The starting design is a 90-residue minibinder that lies across the strands of a DUF2931 family protein from Bacteroidota. Every structure and outcome here is a computed prediction, untested by experiment.

Target sequence: MTRLFLLIILFIGQTSFGQSDTSFGKPIFWYRVSDPWAMFMGAEGPPFILYDNGKVLFWKGGGYNVTHLDESEKQELIDELNLRDTLFQKSRFYNATNPDPDGEIMATDNPSYSVFVRLDTMVRVSVYGYISSRDYRKRFPSQVLKIHDFVLNFDADRYTKWIPDKIEVMLSDYSHSPDTPIQWPTDWPNLNSPDTRKQEGYVTSIFLDKKHFSQLTKLIKKRREKQAFEINGKKYFIGYRFPIPGLY

Starting binder: MAGENDVLAKIETLEETDKKVTLRATYTSVKGKEAIFEKTFDFAANGVTKFDPAVAHDFALDILESNMSEIARQLGIKGLDVVEADFVGQ

Predicted structure:
Amino acid sequence: MTRLFLLIILFIGQTSFGQSDTSFGKPIFWYRVSDPWAMFMGAEGPPFILYDNGKVLFWKGGGYNVTHLDESEKQELIDELNLRDTLFQKSRFYNATNPDPDGEIMATDNPSYSVFVRLDTMVRVSVYGYISSRDYRKRFPSQVLKIHDFVLNFDADRYTKWIPDKIEVMLSDYSHSPDTPIQWPTDWPNLNSPDTRKQEGYVTSIFLDKKHFSQLTKLIKKRREKQAFEINGKKYFIGYRFPIPGLY
Amino acid sequence: MAGENDVLAKIETLEETDKKVTLRATYTSVKGKEAIFEKTFDFAANGVTKFDPAVAHDFALDILESNMSEIARQLGIKGLDVVEADFVGQ
Repeated sequence: MTRLFLLIILFIGQTSFGQSDTSFGKPIFWYRVSDPWAMFMGAEGPPFILYDNGKVLFWKGGGYNVTHLDESEKQELIDELNLRDTLFQKSRFYNATNPDPDGEIMATDNPSYSVFVRLDTMVRVSVYGYISSRDYRKRFPSQVLKIHDFVLNFDADRYTKWIPDKIEVMLSDYSHSPDTPIQWPTDWPNLNSPDTRKQEGYVTSIFLDKKHFSQLTKLIKKRREKQAFEINGKKYFIGYRFPIPGLY
Repeated sequence: MAGENDVLAKIETLEETDKKVTLRATYTSVKGKEAIFEKTFDFAANGVTKFDPAVAHDFALDILESNMSEIARQLGIKGLDVVEADFVGQ
């Protein structure tokens, strides 16, 4: 009884230690830039996410990286970025494209810069208008500008590269594509795979093991504008995103 | 300090099905004028993989961006900043 219990605990404990070391917390602060030309709305990967347990995901060097902040470092970040400021007490939308009080022109097809804060409740502060425009920047809340610069310049002394175990491949109908399609690899998950998300009214998503990510990006890079992917005999335009722990 | 171009937004979900959502955005000027806009978003047509609060914010922003000039006209203002957005039932 006691020996068998100890053996079970040690075996389970060794397996659990390995799995639990990759655990993220709940996201408490993240920053996202929308693409006004995106095929898949809301799928843009945030370049920075702070989790409540001190994990940080950040985009640098062409990919995501993971680092860890201890509690003191996490609180210093919250204080430095002033994430408890009155700006983040309610959701707000700012139109930076109104540079002239007497102006009547409202611009279209601009990005939005969104700061999400979830310390108590989730709030979103968004600014519409290119941050690179000198005139538009004057209308950004200063704290949004500070967060933008922080995210762009963030680096860590110690981090590891991160890619999720599964890549979400999103499918959009492209039945009218005129070109000979790229064939979906036969050994990859497809429309009939058990993990493929099909829900009427939602985009179909195939979840691809990360070991295939390099081949996926090569196929996407060689795709011509009028060329679809053929998956189970149907033509699709595809995009992908990295499922971010706690976000989607 | 509220400016003349500042508005409050109330975002309500009027109807949600497995295929679409209808949102109502009510914009209120500092003088108390209201402008009301409704839009139905088909999930597949908008590339939505899951409807959640972040998507609701994106759809609400689409209503704003698509109607900025008409909102300003109905409210009698020359510019448009949303200084508070209240998402009812989200």

The binder's first helix rests L61 and L64 on target F93, while its D58 forms salt bridges with target R32 and R124. Alongside, binder V82 and A85 pair backbone to backbone with target F93 and S91. Binder loops also reach a separate patch around target Y202.

## Step 1: A85->P

Binder A85, in the fourth strand, shares a backbone hydrogen bond with target S91. Relative to the starting design, proline weakens the predicted association. It still touches target S91, but the hydrogen bond is gone, probably because proline has no amide hydrogen and fits poorly into paired strands.

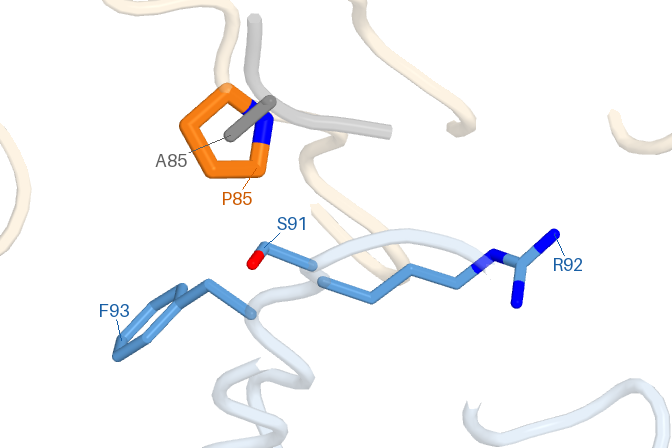
A85->P beside target S91, R92 and F93, with the old side chain gray, the new one orange and target residues blue. The close-ups each come from a single predicted structure, whose polar contacts are dashed; the text counts only contacts that most of the models share.

## Step 2: A85->M

The same alanine, paired with target S91, now becomes methionine. This form is predicted to perform better than the starting design and becomes the current lead. It keeps the backbone bond and adds packing against target S91, which may steady the segment. Binder K78 gains a hydrogen bond to target P101, and binder D81 trades its salt bridge with target R139 for contacts with target Y94 and N98.

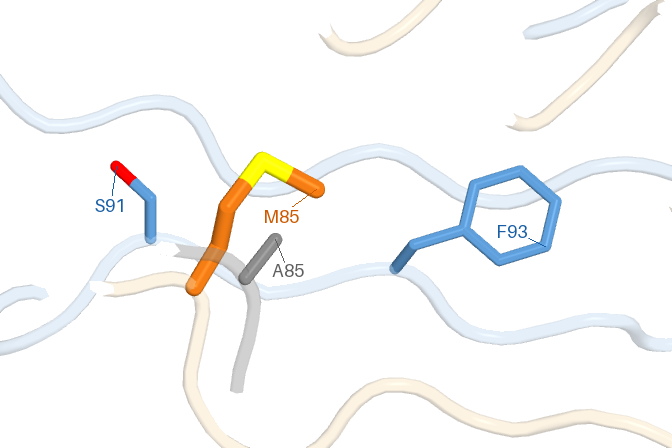
A85->M with target S91 and F93.

## Step 3: E65->V

On the binder helix, E65 lies against target F93 and hydrogen-bonds to target S112. The predicted effect of valine is neutral, so the lead stands. Valine contacts target F93 and Y128, and this nonpolar packing plausibly compensates for the missing hydrogen bond.

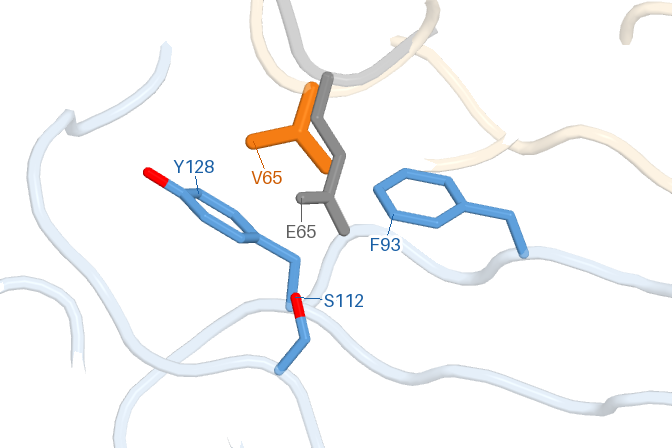
E65->V with target F93, S112 and Y128.

## Step 4: V83->R

Binder V83, in a loop, hydrogen-bonds through its backbone to target R92. Arginine weakens the modelled association relative to the current lead. It only grazes target S91 and R92, and the loop loses hydrogen bonds to target N98 and P101. A positive charge so near a target arginine may unsettle this stretch.

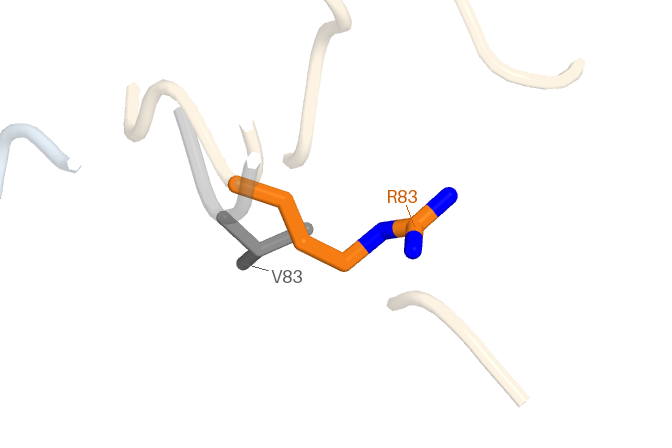
V83->R, with no target residue near enough to draw.

## Step 5: E65->D

This mutation keeps the charge of binder E65 but shortens the side chain that reaches target F93 and S112. The aspartate form is predicted to perform far worse than the current lead. It holds no stable target contact, and binder K78 and D81 lose contacts too. Aspartate seems to offer neither glutamate's reach nor valine's nonpolar surface.

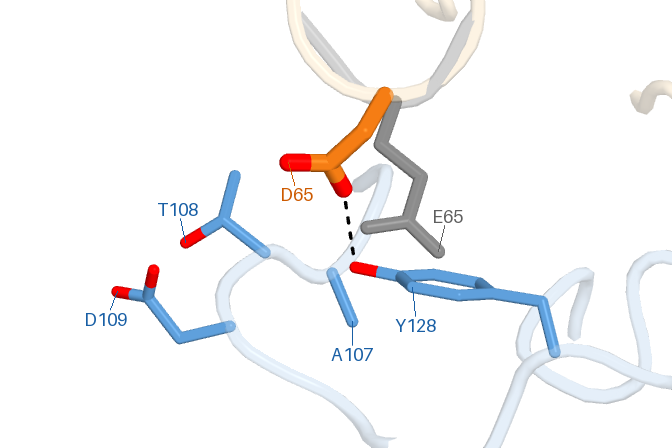
E65->D with target A107, T108, D109 and Y128, the old binder superposed on the new pose.

## Step 6: A45->Q

Binder A45 sits in a loop, just brushing target Q199 and Y202. The binding outlook for glutamine is computed as neutral, and alanine stays. The longer side chain only skims target Q199, apparently finding no firm partner.

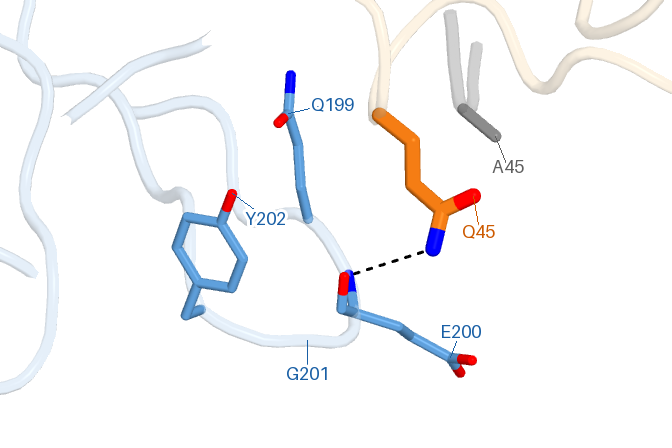
A45->Q with target Q199, E200, G201 and Y202.

## Step 7: L64->M

Binder L64 rests on target F93 from the helix. Relative to the current lead, methionine weakens the predicted association. It still meets target F93, and binder F43 and V48 gain contact with target Y202, but binder L61 comes off target R124. Branched leucine may seat the helix better than flexible methionine.

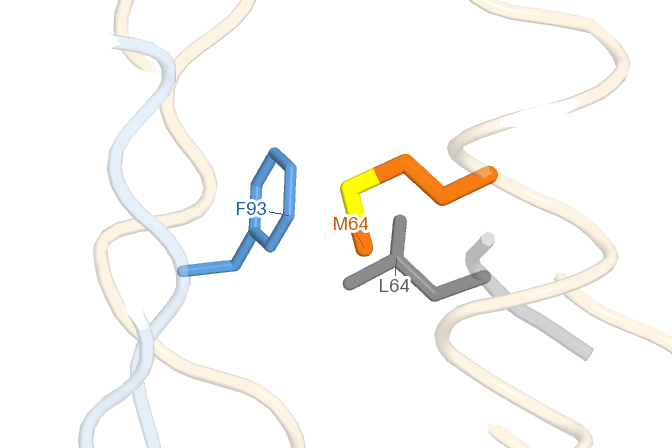
L64->M with target F93.

## Step 8: A45->F

Binder A45, in glancing contact with target Q199 and Y202, now takes an aromatic ring. This form is predicted to perform far worse than the current lead. The ring scarcely reaches target R197 and Q199, while the pose shifts and contacts with target R92 and Y94 disappear. Since glutamine is tolerated, rigid bulk is the likelier problem than length.

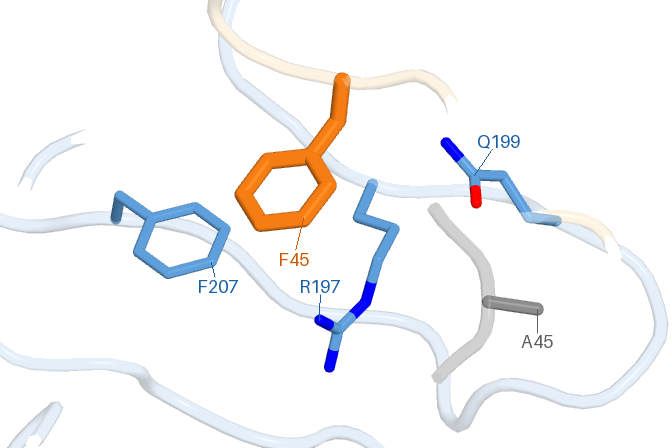
A45->F with target R197, Q199 and F207, the old binder superposed on the new pose.

## Step 9: M68->W

Binder M68 extends from the helix onto target F93 and Y128. With tryptophan, the predicted binding outlook is strongly negative. The indole meets target F93, N95 and M106 but leaves Y128, and binder K78, L80 and D81 each lose a contact. The ring is probably too large to fit without disturbing that loop.

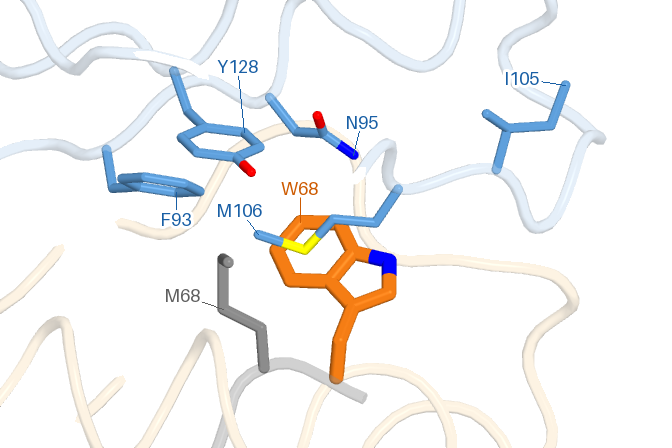
M68->W with target F93, N95, I105, M106 and Y128.

## Step 10: L80->Y

The backbone of binder L80 hydrogen-bonds to target N98. Tyrosine weakens the computed association relative to the current lead. It finds target I105, but the loop gives up its hydrogen bonds to target N98 and P101. New contacts with target D102 and R139 apparently do not repay that loss.

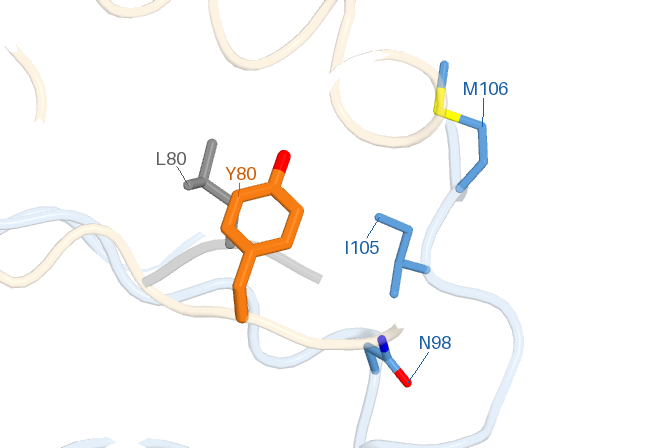
L80->Y with target N98, I105 and M106.

## Step 11: E84->M

Binder E84, in the fourth strand, lies along target K90 and forms a salt bridge with it. The methionine form is predicted to perform worse than the current lead. It touches target K90 and R92, and the preceding binder loop rearranges its contacts. Losing the charge pair is the simplest explanation.

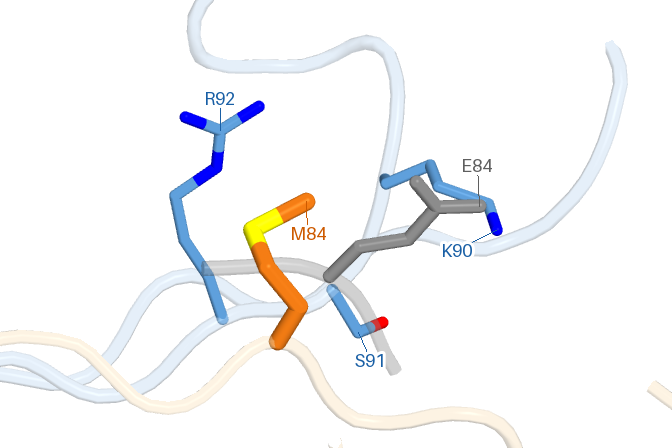
E84->M with target K90, S91 and R92.

## Step 12: A44->V

In the current lead, loop residue A44 only skirts target Q199 and Y202. The expected effect of valine on binding is neutral, and it is not kept. It does settle against target G201 and Y202, which suggests that extra packing on this patch is worth little.

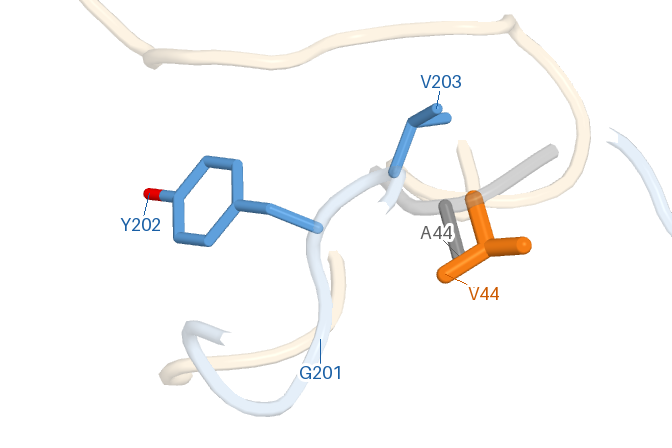
A44->V with target G201, Y202 and V203, the old binder superposed on the new pose.

## Step 13: H57->Q

On the helix, binder H57 hydrogen-bonds to target S91 and leans on target M122 and R124. Glutamine strengthens the predicted association and joins M85 in the current lead. It keeps those contacts, reaches target F116, and adds hydrogen bonds to target R124 and the backbone of target M122. Binder A54 also meets target W30, although binder D58 loses its salt bridge to target R124. A flexible amide that both donates and accepts probably suits these partners better than a ring.

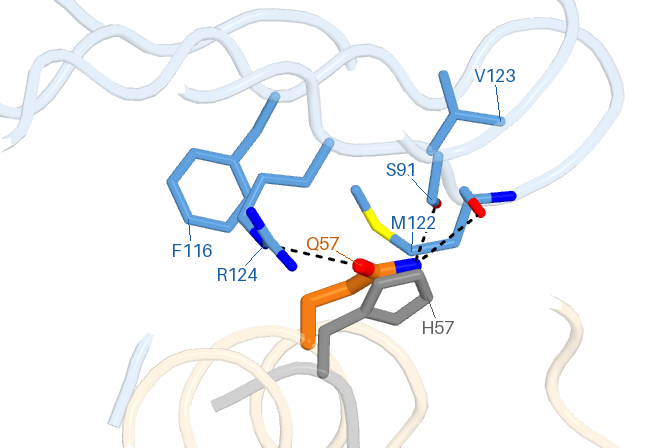
H57->Q with target S91, F116, M122, V123 and R124.

## Step 14: M68->R

Binder M68, lying against target F93 and Y128, becomes arginine. This form is predicted to perform far worse than the current lead. The binder cannot be placed reliably, so there are no new contacts to read. Presumably this aromatic patch does not repay the cost of burying a charge.

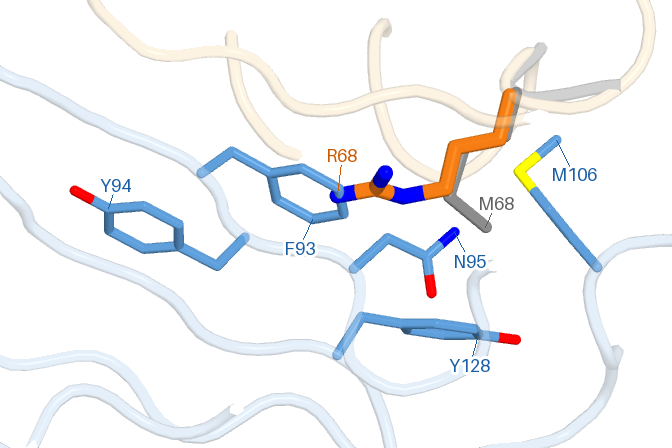
M68->R with target F93, Y94, N95, M106 and Y128, the variant superposed on the earlier design's pose.

## Step 15: A72->D

Farther along the helix, binder A72 lightly touches target M106. The computed binding outlook for aspartate is strongly negative. Its own contact stays marginal, but the binder loop loses hydrogen bonds to target N98 and P101. The charge may disturb that loop, though the direct contact does not explain so large a drop.

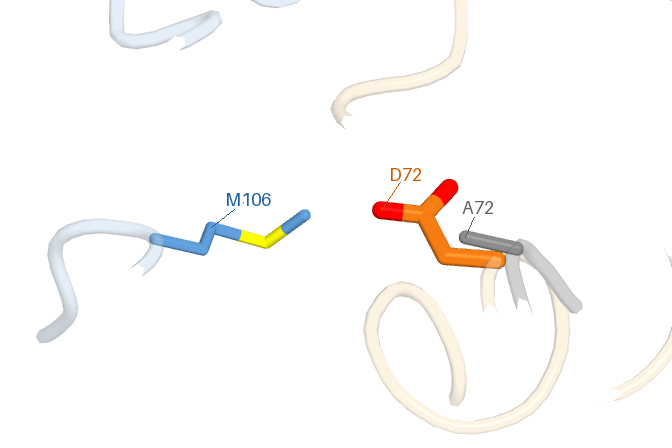
A72->D with target M106.

## Step 16: F43->L

Binder F43, in a loop, makes no lasting target contact in the current lead. Leucine leaves the predicted association essentially unchanged, and the lead stands. It does not engage the target either, which probably accounts for the tolerance.

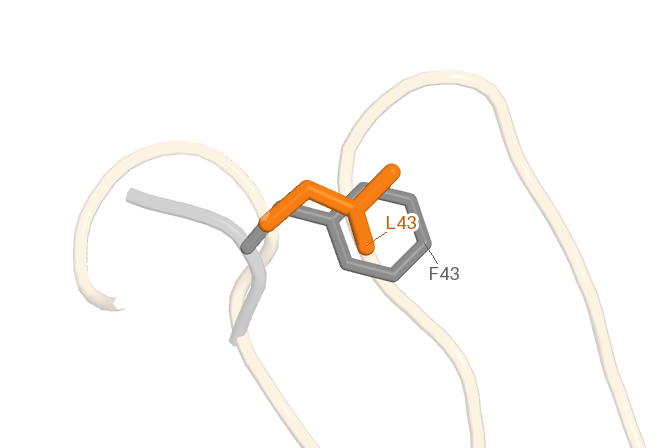
F43->L, with no target residue near enough to draw.

## Step 17: V82->A

Binder V82 holds target F93 through both a backbone hydrogen bond and packing. The alanine form is predicted to perform worse than the current lead. It loses both and touches target Y94 instead, while contacts shift elsewhere, including a lost bond from binder Q57 to target R124. Valine's branched side chain likely helps keep the backbone in register.

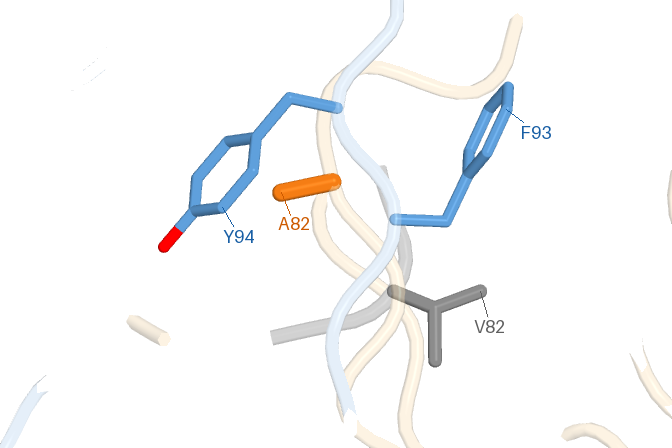
V82->A with target F93 and Y94, the old binder superposed on the new pose.

## Step 18: M85->K

Binder M85 pairs with the backbone of target S91 and also lies against that residue. With lysine, the predicted binding outlook is strongly negative. Both contacts survive, but binder Q57 loses hydrogen bonds to target M122 and R124, and binder K78 releases target P101. Lysine is about as long as methionine, so its charge, near target R124, is the probable cause.

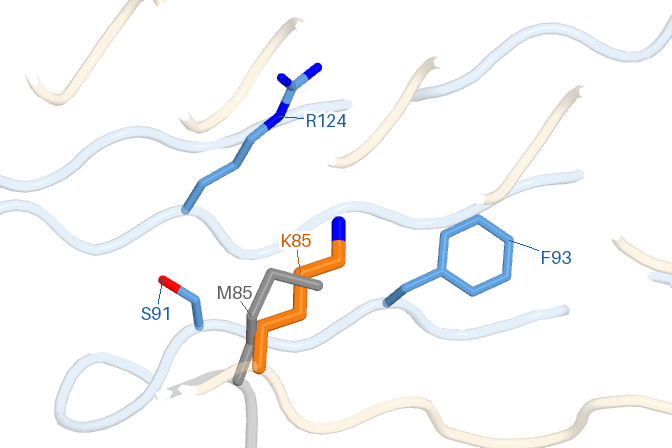
M85->K with target S91, F93 and R124.

## The resulting design

The best design carries H57->Q/A85->M and is predicted to bind far better than the start, with a confidently modelled interface.

Final binder: MAGENDVLAKIETLEETDKKVTLRATYTSVKGKEAIFEKTFDFAANGVTKFDPAVAQDFALDILESNMSEIARQLGIKGLDVVEMDFVGQ

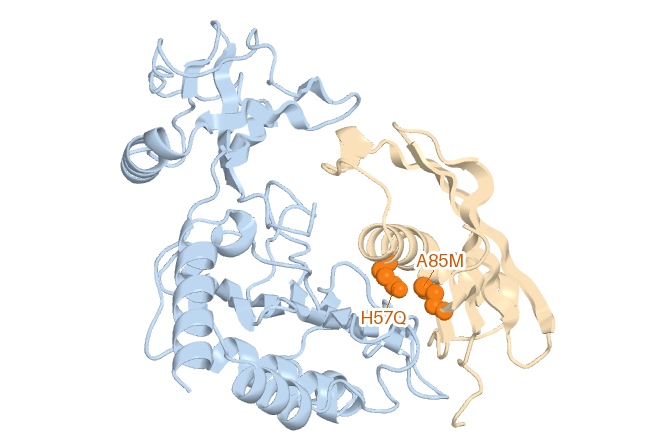
The final complex, with the target pale blue, the binder pale orange and the side chains changed by H57->Q/A85->M as orange spheres.

The predictions favor a binder that covers target F93 with medium-sized nonpolar side chains, here L61, L64, M68 and V82. Leucine is preferred to methionine at binder position 64, valine to alanine at 82, and methionine to tryptophan or arginine at 68. Beside this core, they favor glutamine at 57 to bond with target S91, M122 and R124, while binder D58 pairs with target R32. Binder position 65 accepts either glutamate's reach or valine's packing, but not aspartate.

The other anchor is binder segment 78 to 85, which hydrogen-bonds along target S91 to N95 and on to target N98 and P101. Here the predictions favor glutamate at 84, opposite target K90, and a long, uncharged side chain such as methionine at 85. The changes tried at binder positions 43 to 45 bring no predicted gain. The models argue against proline or lysine at 85, arginine at 83, aspartate at 72, and aromatic bulk at 45, 68 or 80.